# Reading a minibinder interface on 8-oxo-dGTP diphosphatase

The surface covered here belongs to an 8-oxo-dGTP diphosphatase from Alphaproteobacteria. It spans several strands, the loops beside them and the start of a helix, mixing charged side chains with aromatic and aliphatic ones. The 87-residue minibinder meets it with its third and fourth helices and the long loop between them.

Target sequence: MAETVGAALVRDGRVLLGLRASHKSFAGLWDIIGGHIETGETPWSALCRELDEELGISGIGGEPIGTFTIRDHHRSSILHIYSVTAWQGEPAVRNDEHSEIRWFELEEALRLPNIVTAQYRTVFESLERRGKRPEGGFV

Starting binder: PEYEKYITEEEIEEIRELFGDDEDSEYYTQLFIQDVLRLKGKFFAEEFGDISTLDLDFIDEIYEKMKKKVEKNPELRELMEKLVNRN

Folding the sequences together gives this model.
Amino acid sequence: MAETVGAALVRDGRVLLGLRASHKSFAGLWDIIGGHIETGETPWSALCRELDEELGISGIGGEPIGTFTIRDHHRSSILHIYSVTAWQGEPAVRNDEHSEIRWFELEEALRLPNIVTAQYRTVFESLERRGKRPEGGFV
Amino acid sequence: PEYEKYITEEEIEEIRELFGDDEDSEYYTQLFIQDVLRLKGKFFAEEFGDISTLDLDFIDEIYEKMKKKVEKNPELRELMEKLVNRN
Repeated sequence: MAETVGAALVRDGRVLLGLRASHKSFAGLWDIIGGHIETGETPWSALCRELDEELGISGIGGEPIGTFTIRDHHRSSILHIYSVTAWQGEPAVRNDEHSEIRWFELEEALRLPNIVTAQYRTVFESLERRGKRPEGGFV
Repeated sequence: PEYEKYITEEEIEEIRELFGDDEDSEYYTQLFIQDVLRLKGKFFAEEFGDISTLDLDFIDEIYEKMKKKVEKNPELRELMEKLVNRN
């Protein structure tokens, strides 16, 4: 059973998504940034590594928002989703996994037809319920 | 389901048979179909199959294998072209 992490970066009522590159499965669909938890990692340390590798950001602050069991025909996986509200650096595409990153209003993200899985809508709904505090307004 | 406008159950079974007796053939079939739909400009989150796992690194590995099988098999290439170009 695989364990994975997903980082929902949130700022000013918006969530950051990545557009899967043309050589990847589900090319051209919007994705939550994340990946596998590797040997010796906690879910949090895996999240920080993935954000450094894929977006070039560090100093990560956030909180868990859910754990999802995902089943397909032959496998099941556990996804640990985090709301990420603090970081150092500017998120940018750092490898060839995604062709673009983009900020979406949460209402807009909920209506996206071209997301990797409809289960991401549950994540966006959770983010909406947690409120839309101005990011960085208290630092 | 919306995808039924673009591919029949008979065609899905044809794709599955062309991928053969591989333990990953169901993944190949579903990823093949997803590519057909993408190339037609149709995006269906979880309407087709149960491949929409969030273990995308694993699915990417399988996708590379599927692409190689399609490259080596003219029947799969012809079927993809047929399905993508069908109005």

Every structure and binding outcome below comes from computation rather than experiment. Each candidate makes one replacement in the binder and is compared with the parent, the best design up to that point.

## Helices 3 and 4 and their connecting loop

E26M has a neutral predicted effect on binding. In helix 3, binder Glu26 rests against target His73, and methionine does likewise, so this contact appears not to need a charge. A close approach between binder Asp57 and target Glu50, both negative, also disappears without evident benefit. The parent stays.

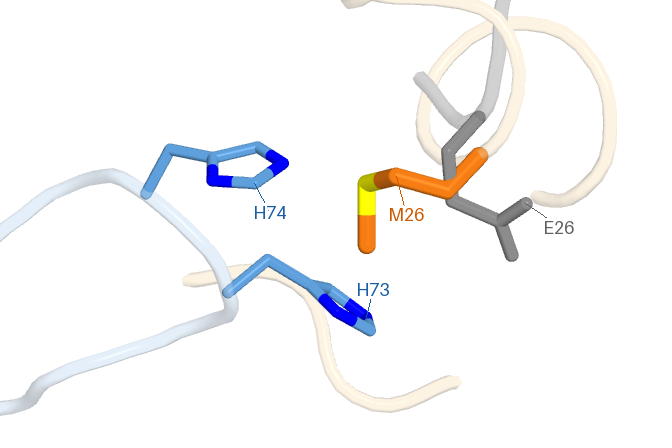
E26M beside target His73 and His74, with the old side chain gray, the new one orange and target residues blue. In every panel, a dashed line is a polar contact in that particular model; some don't hold up in repeat predictions, and the text doesn't count them.

With D60P, the binder is expected to bind far less avidly. Binder Asp60, in helix 4, forms salt bridges with target Arg20 and Lys24 and hydrogen bonds with Ser25, including its backbone. The variant cannot be placed reliably on the target. Proline offers none of that side-chain chemistry and, lacking a backbone NH, may also distort the helix. Asp60 is kept.

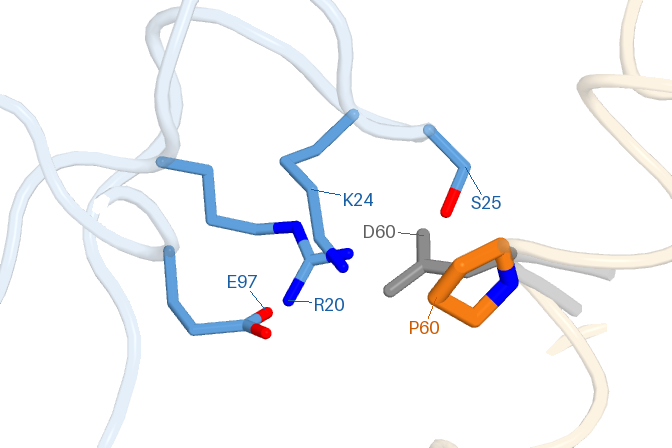
D60P, with the variant laid onto the earlier design's pose, near target Arg20, Lys24, Ser25 and Glu97.

Introduced into the parent, F43L produces no net change in predicted binding. Binder Phe43, in the connecting loop, lies against target Leu29 and Asn114. Leucine keeps only the Leu29 contact, while binder Ala45 gains a backbone-to-backbone hydrogen bond with target Pro113. The ring seems dispensable, but the replacement is not adopted.

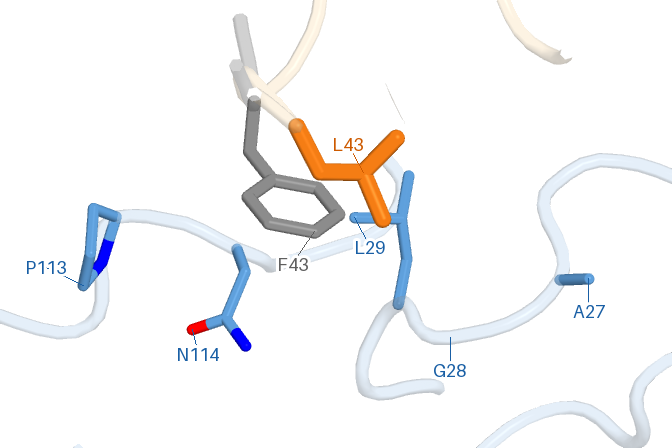
F43L near target Gly28, Leu29, Pro113 and Asn114.

The computed verdict on D60E is reduced binding. Glutamate preserves the charge that binder Asp60 presents to target Arg20 and Lys24, yet the modelled complex becomes uncertain. The extra methylene probably carries the carboxylate out of register with these residues and Ser25. The parent stands.

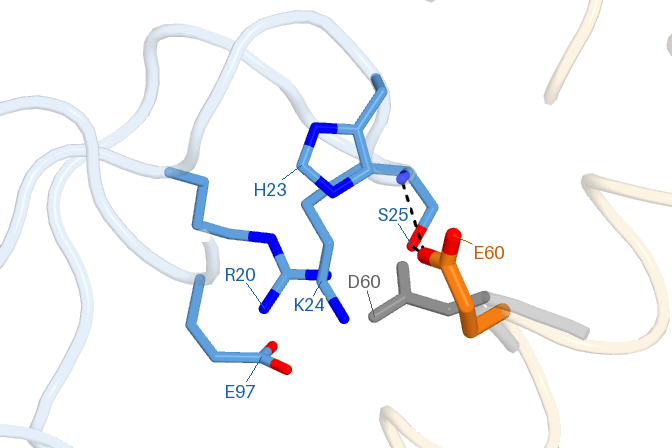
D60E near target Arg20, Lys24, Ser25 and Glu97.

In the Y27Q candidate, predicted recognition of the target is poorer than in the parent. Binder Tyr27, in helix 3, leans on target Asp72 and hydrogen bonds to it. The shorter glutamine only grazes that residue, and a new backbone hydrogen bond from binder Leu54 to target Thr4 apparently fails to compensate. Tyrosine stays.

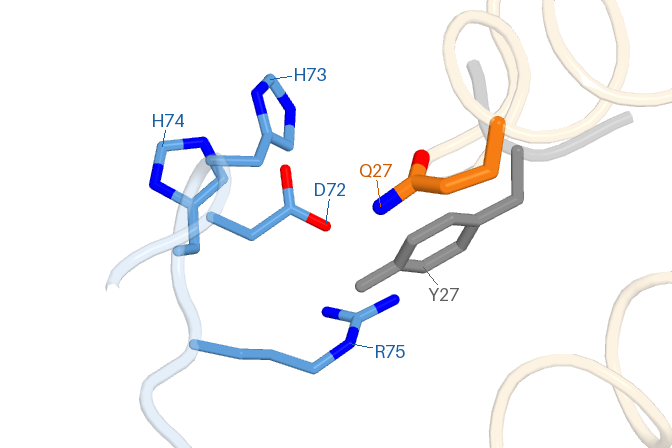
Y27Q beside target Asp72, His73, His74 and Arg75.

With D60N in place, the binder plausibly binds worse, according to the prediction. Asparagine is about the size of binder Asp60 but cannot form its salt bridges with target Arg20 and Lys24, and no dependable binding arrangement emerges. Together with the glutamate result, this suggests that both charge and length matter, and Asp60 remains.

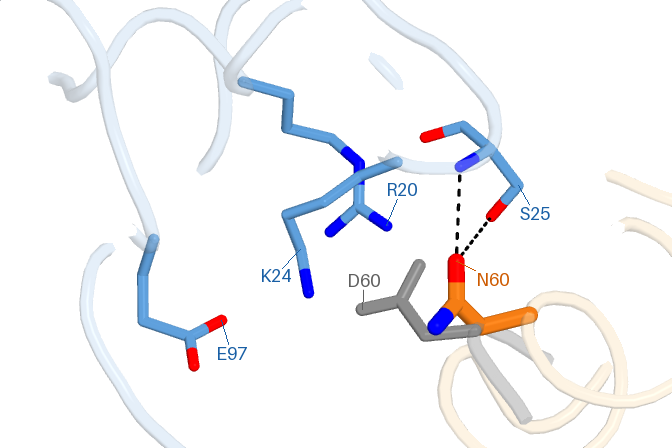
D60N near target Arg20, Lys24, Ser25 and Glu97.

For Y27R, the predicted effect on binding is neutral. Arginine exchanges the hydrogen bond of binder Tyr27 for a salt bridge with the same target residue, Asp72. The link between binder Leu54 and target Thr4 appears again, as with glutamine, so reaching Asp72 is the likelier difference between those candidates. The parent is unchanged.

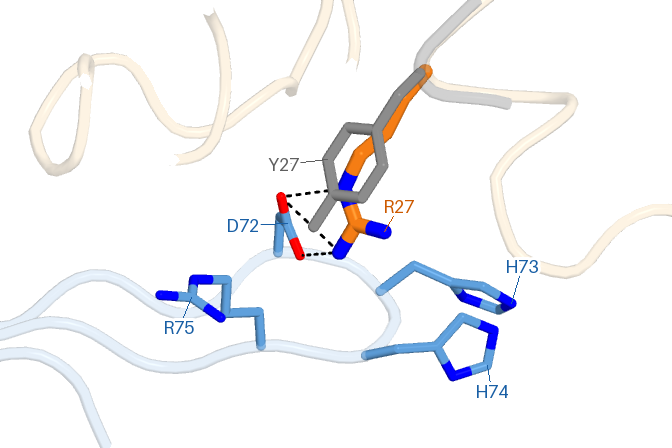
Y27R beside target Asp72, His73, His74 and Arg75.

With L56Q, the binder may well bind less avidly, as modelled. At the start of helix 4, binder Leu56 nestles against target Arg20, Phe26 and Val116. The glutamine variant has no trustworthy placement. A polar amide is presumably a poor partner for the ring and aliphatic surfaces here, and leucine is retained.

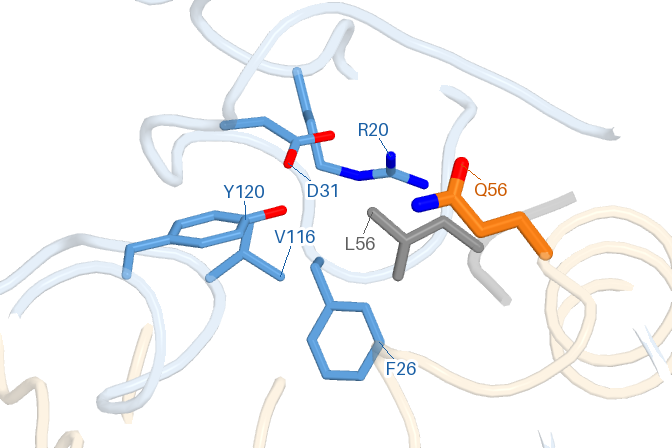
L56Q near target Arg20, Phe26, Asp31, Val116 and Tyr120.

Introduced into the parent, Y27F produces a predicted loss in binding. It removes only the hydroxyl of binder Tyr27, the group suited to hydrogen bonding with target Asp72, and the binder's position becomes doubtful. The replacements tried here suggest that the site needs a long side chain ending in a hydrogen-bond donor. Tyr27 stays.

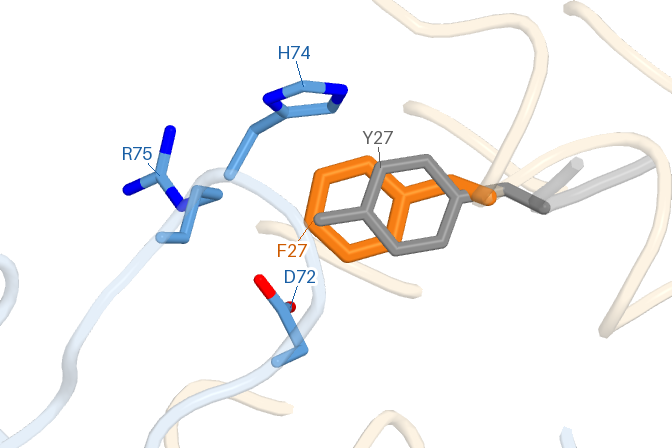
Y27F beside target Asp72, His74 and Arg75.

## Around target His74 and Arg75

The computed verdict on E23Y is unchanged binding. Binder Glu23, in the loop before helix 3, only brushes target His74, whereas tyrosine lies against it and forms a hydrogen bond. Binder Thr53 and Leu54 also gain contacts with target Phe26 and Phe68, respectively. Why these additions bring no benefit is unclear, and the parent is kept.

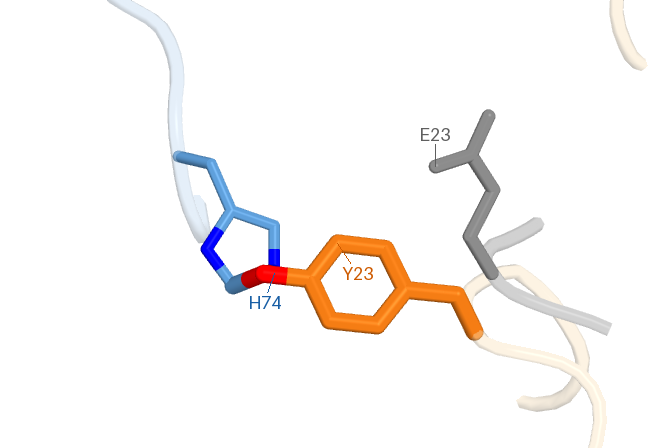
E23Y beside target His74.

In the F58E candidate, predicted recognition of the target improves on the parent. Binder Phe58, in helix 4, lies against target Arg75. Glutamate keeps that contact and adds a salt bridge, plausibly a better match for an arginine. Binder Asp24 also pairs with Arg75, and binder Ser52 now meets target Val116 and hydrogen bonds to its backbone. This candidate becomes the parent.

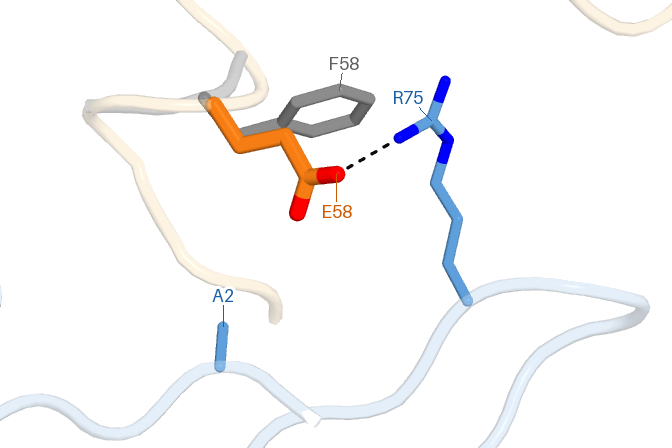
F58E near target Ala2 and Arg75.

## The loop leading into helix 4

With I51L in place, the binder is predicted to bind worse. Binder Ile51 is only in glancing contact with target Phe26, and leucine instead grazes target Ile70. Binder Thr53 loses its contact with target Thr117, and binder Leu54 its contact with target Ser76. Moving the side-chain branch may therefore change how the loop sits. Isoleucine is retained.

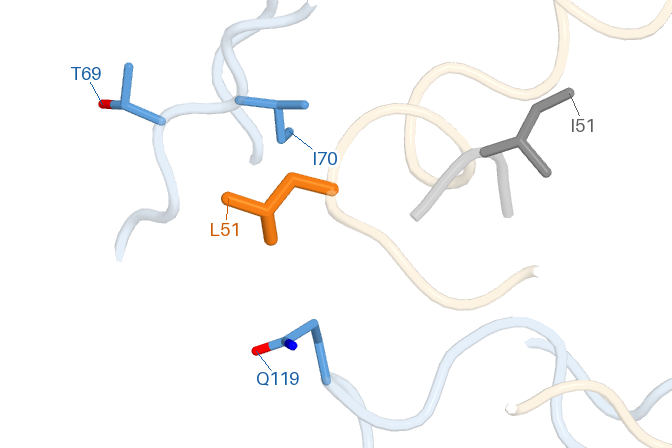
I51L, with the old binder laid onto the new pose, near target Thr69, Ile70 and Gln119.

For L54E, the predicted effect on binding is strongly unfavorable. In the current parent, binder Leu54 rests on target Arg75 and Ser76, and with glutamate the model finds no convincing complex. Burying a charge, perhaps near target Asp72, may be the cost. A neighboring arginine evidently does not guarantee that an acid will fit, and Leu54 stays.

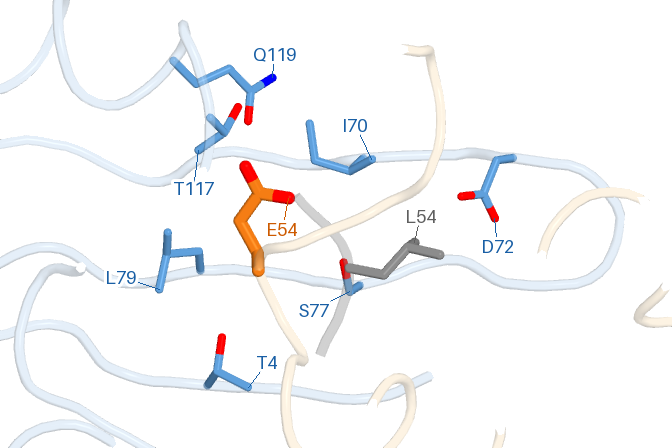
L54E near target Ile70, Asp72, Ser77, Leu79 and Thr117.

With T53S, the binder is expected to bind more avidly. Binder Thr53 contacts target Ile70, Thr117 and Gln119, and its backbone hydrogen bonds to target Ser77. Serine keeps the Ile70 and Ser77 interactions and forms hydrogen bonds with Thr117 and Gln119, perhaps because losing the methyl lets the hydroxyl turn toward them. Elsewhere, binder Asp24 gains a hydrogen bond to target His74, while binder Glu46 and Asp50 reach target Ala118 and Ile70, respectively. The new parent carries F58E + T53S.

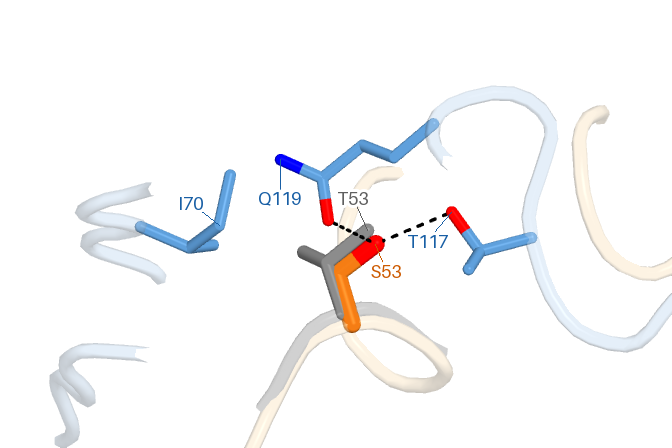
T53S beside target Ile70, Thr117 and Gln119.

Introduced into this parent, S52K produces a large predicted loss in binding. Binder Ser52 tucks against target Phe26 and Val116, hydrogen bonding to the Val116 backbone. Lysine gives up these interactions and merely skims target Ile70 and Asp72. Binder Leu54 and Leu56 gain contacts, but binder Asp24 and Tyr27 lose theirs with target His74. The long, charged side chain probably does not fit, forcing a rearrangement. Serine stays.

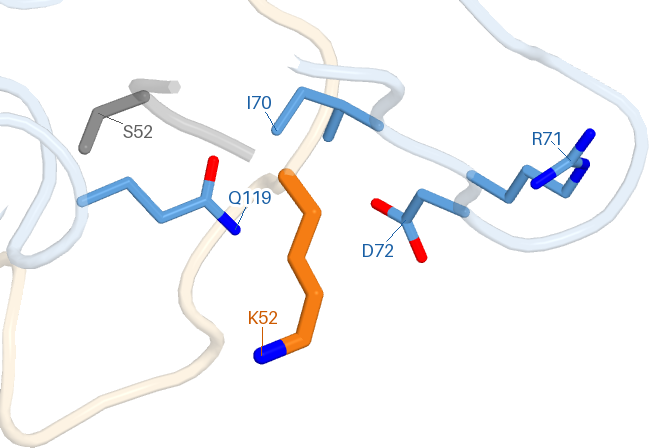
S52K, with the old binder laid onto the new pose, near target Ile70, Arg71, Asp72 and Gln119.

The computed verdict on F43N is improved binding. In this parent, binder Phe43 lies over target Gly28 and Leu29. Asparagine keeps the Leu29 contact and hydrogen bonds to the Gly28 backbone. Since leucine made no difference in the earlier parent, the gain likely reflects the polar amide more than the smaller size. The replacement is carried forward.

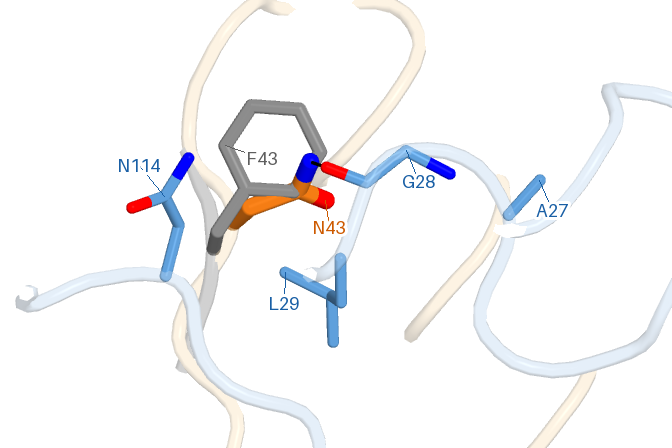
F43N near target Ala27, Gly28, Leu29 and Asn114.

## What this target wants from a binder

The best design overall combines F58E + T53S + F43N. Its interface is modelled with confidence, and its predicted binding is far better than that of the starting binder.

Final binder: PEYEKYITEEEIEEIRELFGDDEDSEYYTQLFIQDVLRLKGKNFAEEFGDISSLDLDEIDEIYEKMKKKVEKNPELRELMEKLVNRN

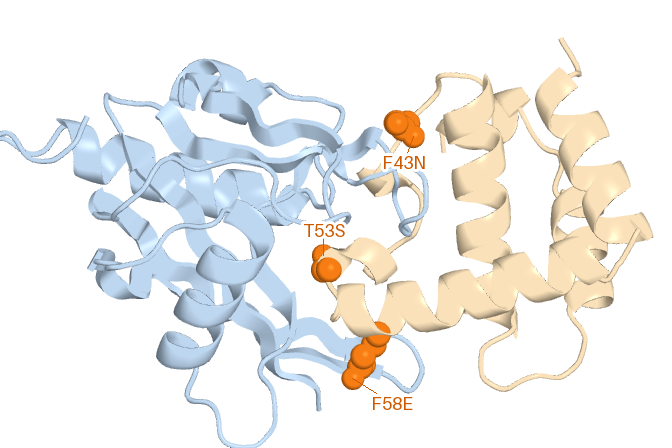
The final complex, with the target pale blue, the binder pale orange and side chains that differ from the start as orange spheres.

In helix 4, the predictions favor a short acid, aspartate, at binder position 60, facing target Arg20, Lys24 and Ser25. They favor nonpolar leucine at 56 against target Phe26, and glutamate at 58 to pair with target Arg75. In helix 3, binder position 27 is best served by a long donor for target Asp72, either tyrosine or arginine.

In the connecting loop, they favor small polar side chains that can hydrogen bond: asparagine at binder position 43 for the target Gly28 backbone, serine at 52 for the target Val116 backbone, and serine at 53 for target Thr117. Binder Ile51 and Leu54 supply nonpolar contacts alongside them, while binder positions 23 and 26 tolerate the replacements tried.

The predictions argue most strongly against proline at binder position 60, glutamate at 54 and lysine at 52. They also disfavor glutamine at 27 or 56, and even the conservative D60E, D60N, Y27F and I51L, which suggests that this surface is sensitive to a side chain's exact reach, shape and polar groups.